The target is a DUF1643 domain-containing protein from Bacillus, and the sequence used here may cover just one domain of it.

Target sequence: MIRDAIIEGNHRYSLTRVWDITNENRALFIMLNPSTADEQQDDMTTKRCINFAKRWKCGSLEICNLFSYRTTYPKDLRKLPYPDIIGEKNRYYLEKAFKEATIVVVAWGKQGKLHKQSTHIHPLLKQWSHEHKKTIYCLGFLRNKEPRHPLYAPTETEIIDFFTNPPFDGGKLPCKIGKQ

Starting binder, a 93-residue minibinder: QDLEDLIEDLFVDMQELFEKARENAKKKGKKAGELSEAEVQAIREAFKRKMPNISEADLEALVNEYVRLFPHKDRQEVQLRMATLMRNLAKSQ

The site spans helices and loops of the target. It combines the nonpolar surfaces of Met44, Leu142, Leu151 and Tyr152 with basic Lys110, Arg143 and Arg148 and acidic Asp43. The binder meets it with helices 1 and 4. All structures and binding effects described here are computed, not measured.

Each round makes substitutions in the baseline, the best design so far.

## Round 1

Which label fits the predicted effect of E8A+R75I+Q76M: beneficial, detrimental or neutral?

Result: Strongly detrimental, so the baseline stays. Binder Glu8 hydrogen-bonds to the target's His149 backbone, and binder Gln76 to target Asp43, Met44 and Thr45, while binder Arg75 makes little contact. The variant has no reliable docked position. Losing those polar groups is a plausible cause, though the substitutions cannot be separated.

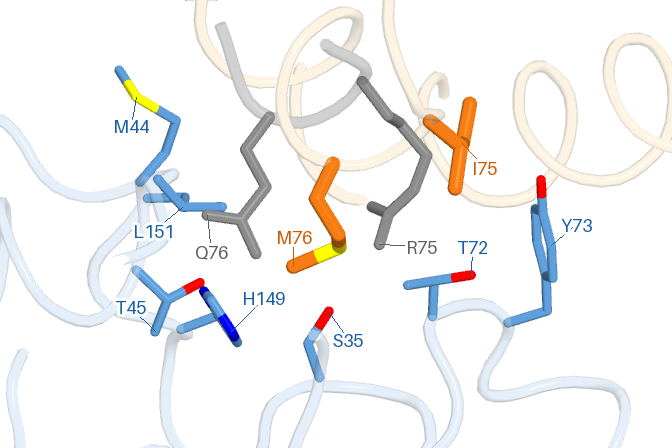
Q76M+R75I near target Ser35, Met44, Thr45 and Leu151, with old side chains gray, new ones orange and target residues blue. Throughout, dashed lines are the polar contacts of just the one model drawn; some don't hold up in repeat predictions, and the text doesn't count them.

## Round 2

Is E8F+E19D predicted to make the binder less effective?

Result: Yes, far less effective, and it is dropped. Binder Glu8 lies against target Leu142 and Tyr152, and binder Glu19 against target Thr72 and Tyr73. Phenylalanine cannot supply Glu8's hydrogen bond, and aspartate has less reach. Either could matter, but the variant's placement is too uncertain to tell.

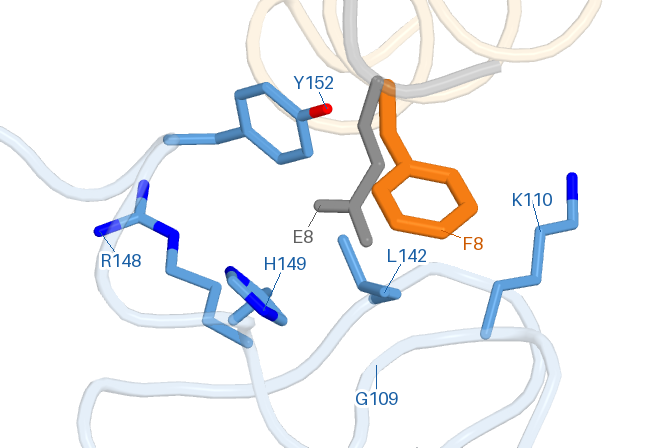
E8F beside target Leu142, His149 and Tyr152.

## Round 3

Would you expect F11R+Q79N to give a better or a worse binder?

Result: A much worse binder, as predicted, with no dependable pose. The baseline keeps Phe11 and Gln79, which both rest on target Tyr152, with Gln79 also hydrogen-bonding to it. Adding a positive charge or shortening the amide side chain may disturb this arrangement.

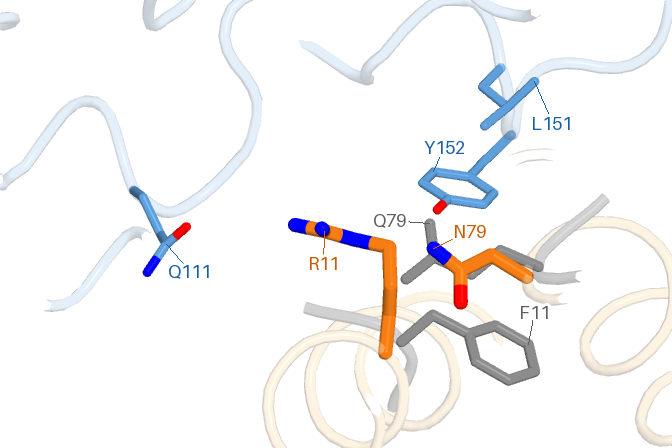
F11R+Q79N near target Gln111, Leu151 and Tyr152.

## Round 4

Would D5E+E8T+V12T+Q76I be preferred over the baseline for engaging the target?

Result: No, the baseline is predicted to bind far better. Its Asp5 pairs with target Arg143, and its Val12 touches target Lys110 and Gln111. The variant cannot be placed with confidence. Threonine may be too short to replace binder Glu8, and isoleucine cannot reproduce binder Gln76's hydrogen bonds.

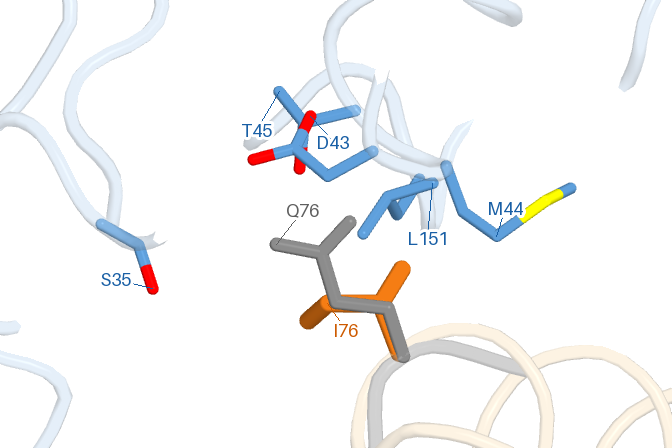
Q76I beside target Asp43, Met44, Thr45 and Leu151.

## Round 5

Is D2E+V12I+E16Y+L80R computed to be beneficial, detrimental or neutral?

Result: Highly detrimental, and the baseline stands. Binder Asp2 and Glu16 form salt bridges with target Arg143 and Arg78 respectively, while binder Leu80 rests on target Met44 and Arg48. The new contacts are unresolved, but arginine near Arg48 could be repelled, and tyrosine cannot keep a salt bridge.

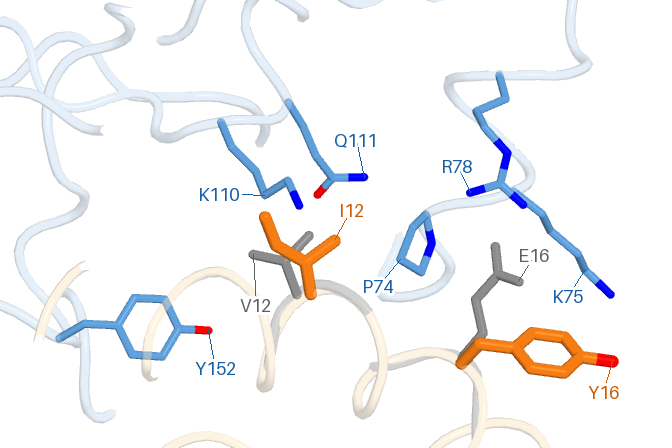
V12I+E16Y, laid onto the baseline pose, near target Arg78, Lys110 and Gln111.

## Round 6

Does E8Q+D9H+E19V reduce the binder's predicted effectiveness?

Result: Yes, sharply, so it is discarded. Three binder carboxylates disappear, including that of Asp9, which pairs with target Lys110. No convincing complex emerges. Less negative charge on helix 1 may suit the basic part of the site poorly.

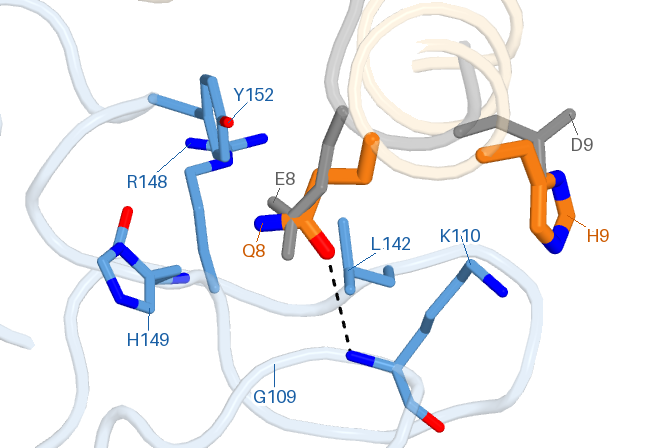
E8Q+D9H near target Lys110, Leu142 and His149.

## Round 7

Does E4D+F11G+A32G make a better or a worse binder in the prediction?

Result: A better binder, and it becomes the baseline. Binder Asp4 keeps the salt bridge to target Arg148 but gives up Glu4's packing against it and target Pro154. Binder Gly11 only grazes target Tyr152, where Phe11 rested, and binder loop position 32 makes no lasting contact either way.

Elsewhere, binder Asp9, Arg75 and Gln79 gain contacts with target Lys110, Ser35 and Leu151 respectively. Removing bulk may let the helices settle differently, but no single substitution can take the credit.

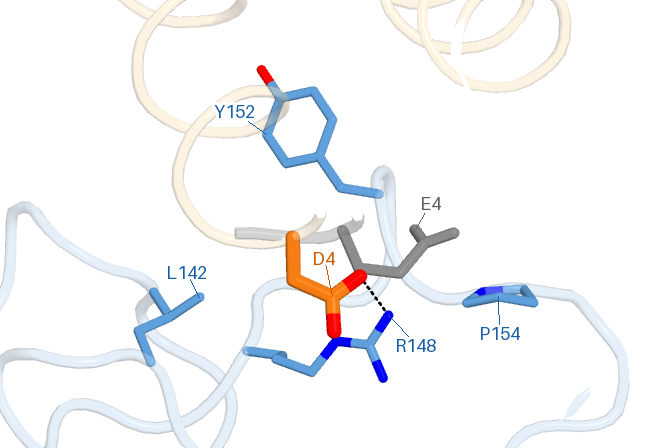
E4D beside target Arg148 and Pro154.

## Round 8

Would the Q76D variant be favored over the baseline?

Result: No, the baseline is expected to bind better. The new aspartate still hydrogen-bonds to target Thr45 and touches Leu151, but loses glutamine's bonds to the target backbone at Met44 and Thr45. It also puts negative charge near target Asp43, and the contacts gained elsewhere in round 7 disappear. Both shorter reach and repulsion probably contribute.

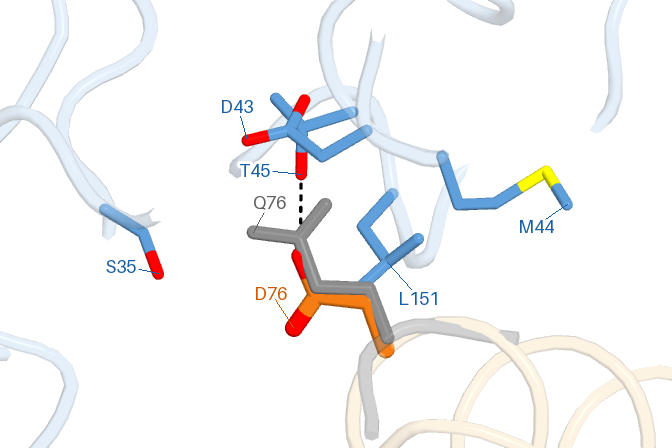
Q76D near target Asp43, Met44 and Thr45.

## Round 9

How would you label the modelled effect of D5E+I7T+V12F+E77R: beneficial, detrimental or neutral?

Result: Severely detrimental, and nothing is kept. Binder Asp5 pairs with target Lys110 and Arg143, while binder Ile7, Val12 and Glu77 touch target Tyr152, Gln111 and Met44 respectively. Size, polarity and charge all change together, and without a trustworthy pose the cause remains open.

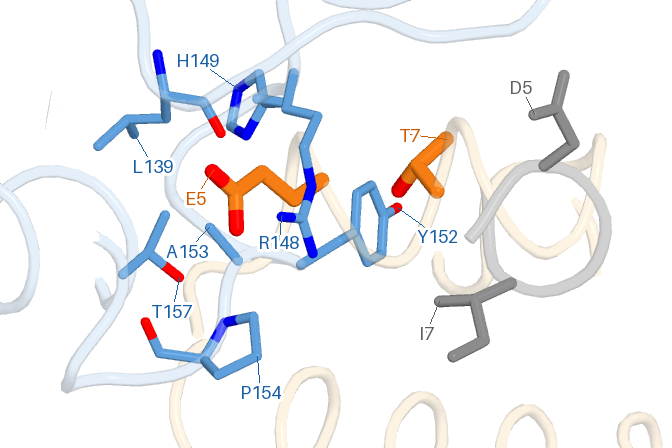
D5E+I7T, laid onto the baseline pose, near target Arg148, Tyr152 and Pro154.

## Round 10

Is Q15Y+R75Q expected to leave the binder less effective?

Result: Yes, less effective, so the baseline remains. Binder Tyr15 keeps Gln15's contact with target Pro74, adds one with target Thr72 and hydrogen-bonds to target Ser35. Binder Gln75, however, loses Arg75's bond to Ser35 and finds no steady partner. That loss may outweigh the tyrosine's contacts, although neither substitution is tested alone.

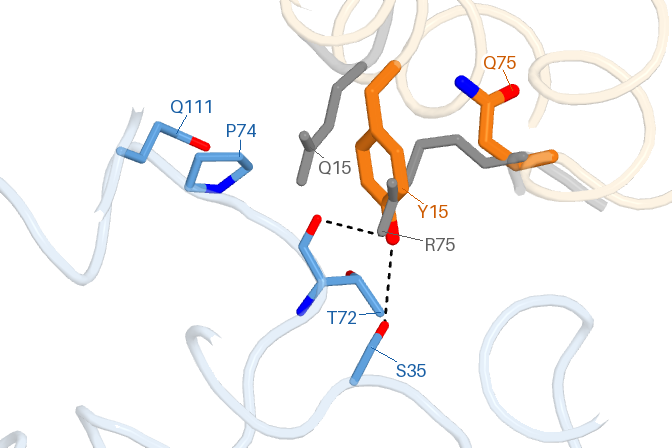
Q15Y+R75Q near target Ser35, Thr72 and Pro74.

## Round 11

Would you judge D4K+E8K to yield a better or a worse binder?

Result: A far worse binder by computation, and it is set aside. Binder Asp4 pairs with target Arg148, and binder Glu8 hydrogen-bonds to the target backbone at Lys110 and His149. The variant's position is uncertain, but two charge reversals facing a basic surface probably turn attraction into repulsion.

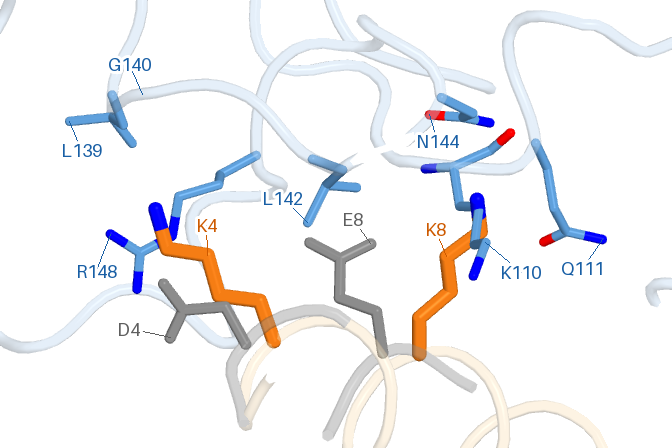
D4K+E8K, laid onto the baseline pose, near target Lys110, Leu142 and Arg148.

## Round 12

Would L80F be preferred to the baseline for engaging the target?

Result: Yes, it is predicted to bind better and is carried forward. Binder Phe80 keeps leucine's contacts with target Met44 and Arg48 and also reaches Leu151. The gain belongs to this lone substitution, probably because the larger ring covers more of the nonpolar patch.

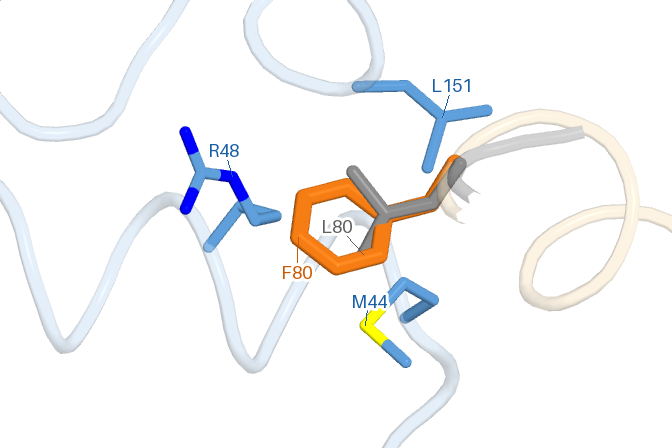
L80F beside target Met44, Arg48 and Leu151.

## Round 13

Is the predicted effect of E16D+E19Q+K28S+Q79E beneficial, detrimental or neutral?

Result: Beneficial, and all four join the baseline. Binder position 16 trades a salt bridge with target Arg78 for packing against target Lys75. Binder Gln19 stays on target Tyr73, now joined by binder Arg75, while binder position 28 still has no stable contact. Binder Glu79 keeps the packing and hydrogen bond with target Tyr152 but leaves Leu151. These exchanges do not clearly explain the gain.

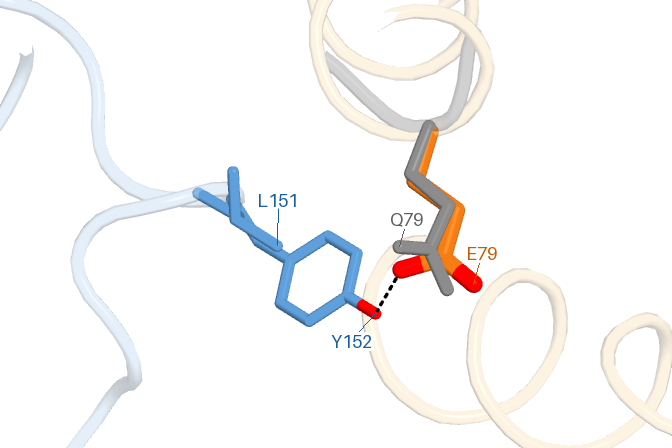
Q79E beside target Leu151 and Tyr152.

## Round 14

Does Q1E+R75K+E77K+E79L render the binder less effective in the model?

Result: Yes, much less effective, so it is not adopted. Binder Gln1 has no regular partner, but binder Arg75 hydrogen-bonds to the target's Thr72 backbone, and binder Glu77 touches target Met44. Leucine cannot replace binder Glu79's hydrogen bond to target Tyr152. That loss or the new lysines may be responsible, with no reliable pose to decide.

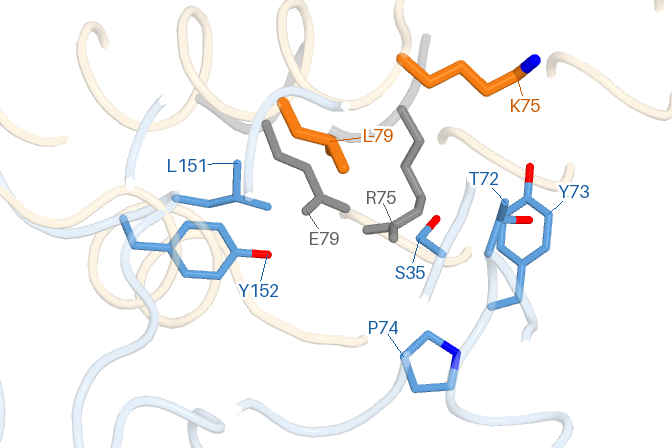
R75K+E79L, laid onto the baseline pose, near target Thr72, Tyr73 and Tyr152.

## Round 15

Would D5N+F18Q be chosen over the baseline?

Result: Yes, its computed binding is better, and it becomes the baseline. Like Asp5, binder Asn5 lies against target Leu142 and Arg143 and hydrogen-bonds to the latter's backbone, which requires no charge. Binder position 18 only brushes target Tyr73 before and after.

Elsewhere, binder Asp9 gains a salt bridge with target Arg143, and binder Gln15 and Gln19 gain hydrogen bonds to target Gln111 and Asp76 respectively. The benefit may therefore be indirect, arising from either substitution or both.

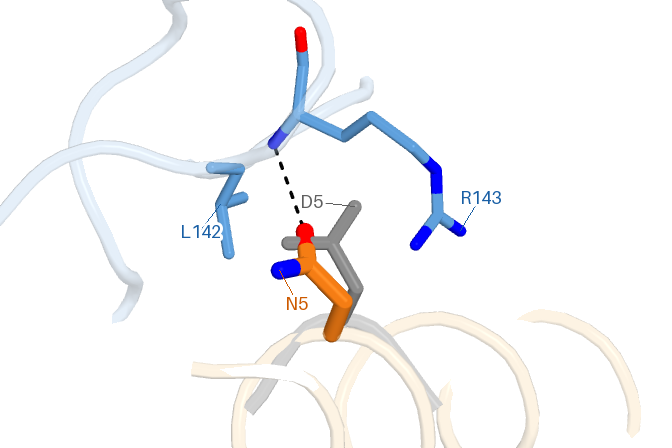
D5N beside target Leu142 and Arg143.

## What the predictions favor

The best design carries E4D+D5N+F11G+E16D+F18Q+E19Q+K28S+A32G+Q79E+L80F. It is predicted to bind far better than the start, with a confidently modelled interface.

Final sequence: QDLDNLIEDLGVDMQDLQQKARENAKKSGKKGGELSEAEVQAIREAFKRKMPNISEADLEALVNEYVRLFPHKDRQEVEFRMATLMRNLAKSQ

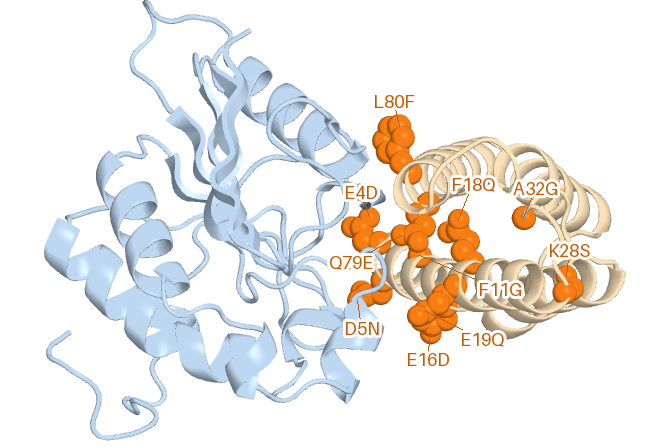
The final complex, with the target pale blue, the binder pale orange and side chains that differ from the start shown as orange spheres.

On binder helix 1, the predictions favor acidic residues at 4, 8 and 9, facing the region around target Lys110, Arg143 and Arg148. Nonpolar binder Ile7 and Val12 supply packing, neutral amides at 5, 15 and 19 supply hydrogen bonds, and position 11 needs no aromatic ring.

On helix 4, they favor binder Arg75 against target Thr72 and Tyr73, and binder Gln76 reaching the target backbone at Met44 and Thr45. Binder position 79 suits glutamate or glutamine, which hydrogen-bond to target Tyr152. At 80, phenylalanine is preferred to leucine for covering target Met44, Arg48 and Leu151.

The clearest thing to avoid is aspartate at binder position 76, next to target Asp43. Variants that replace binder Glu8, put nonpolar residues at 76 or 79, or add positive charge at 4, 11, 77 or 80 are all predicted to bind far worse, although each of those changes comes with others.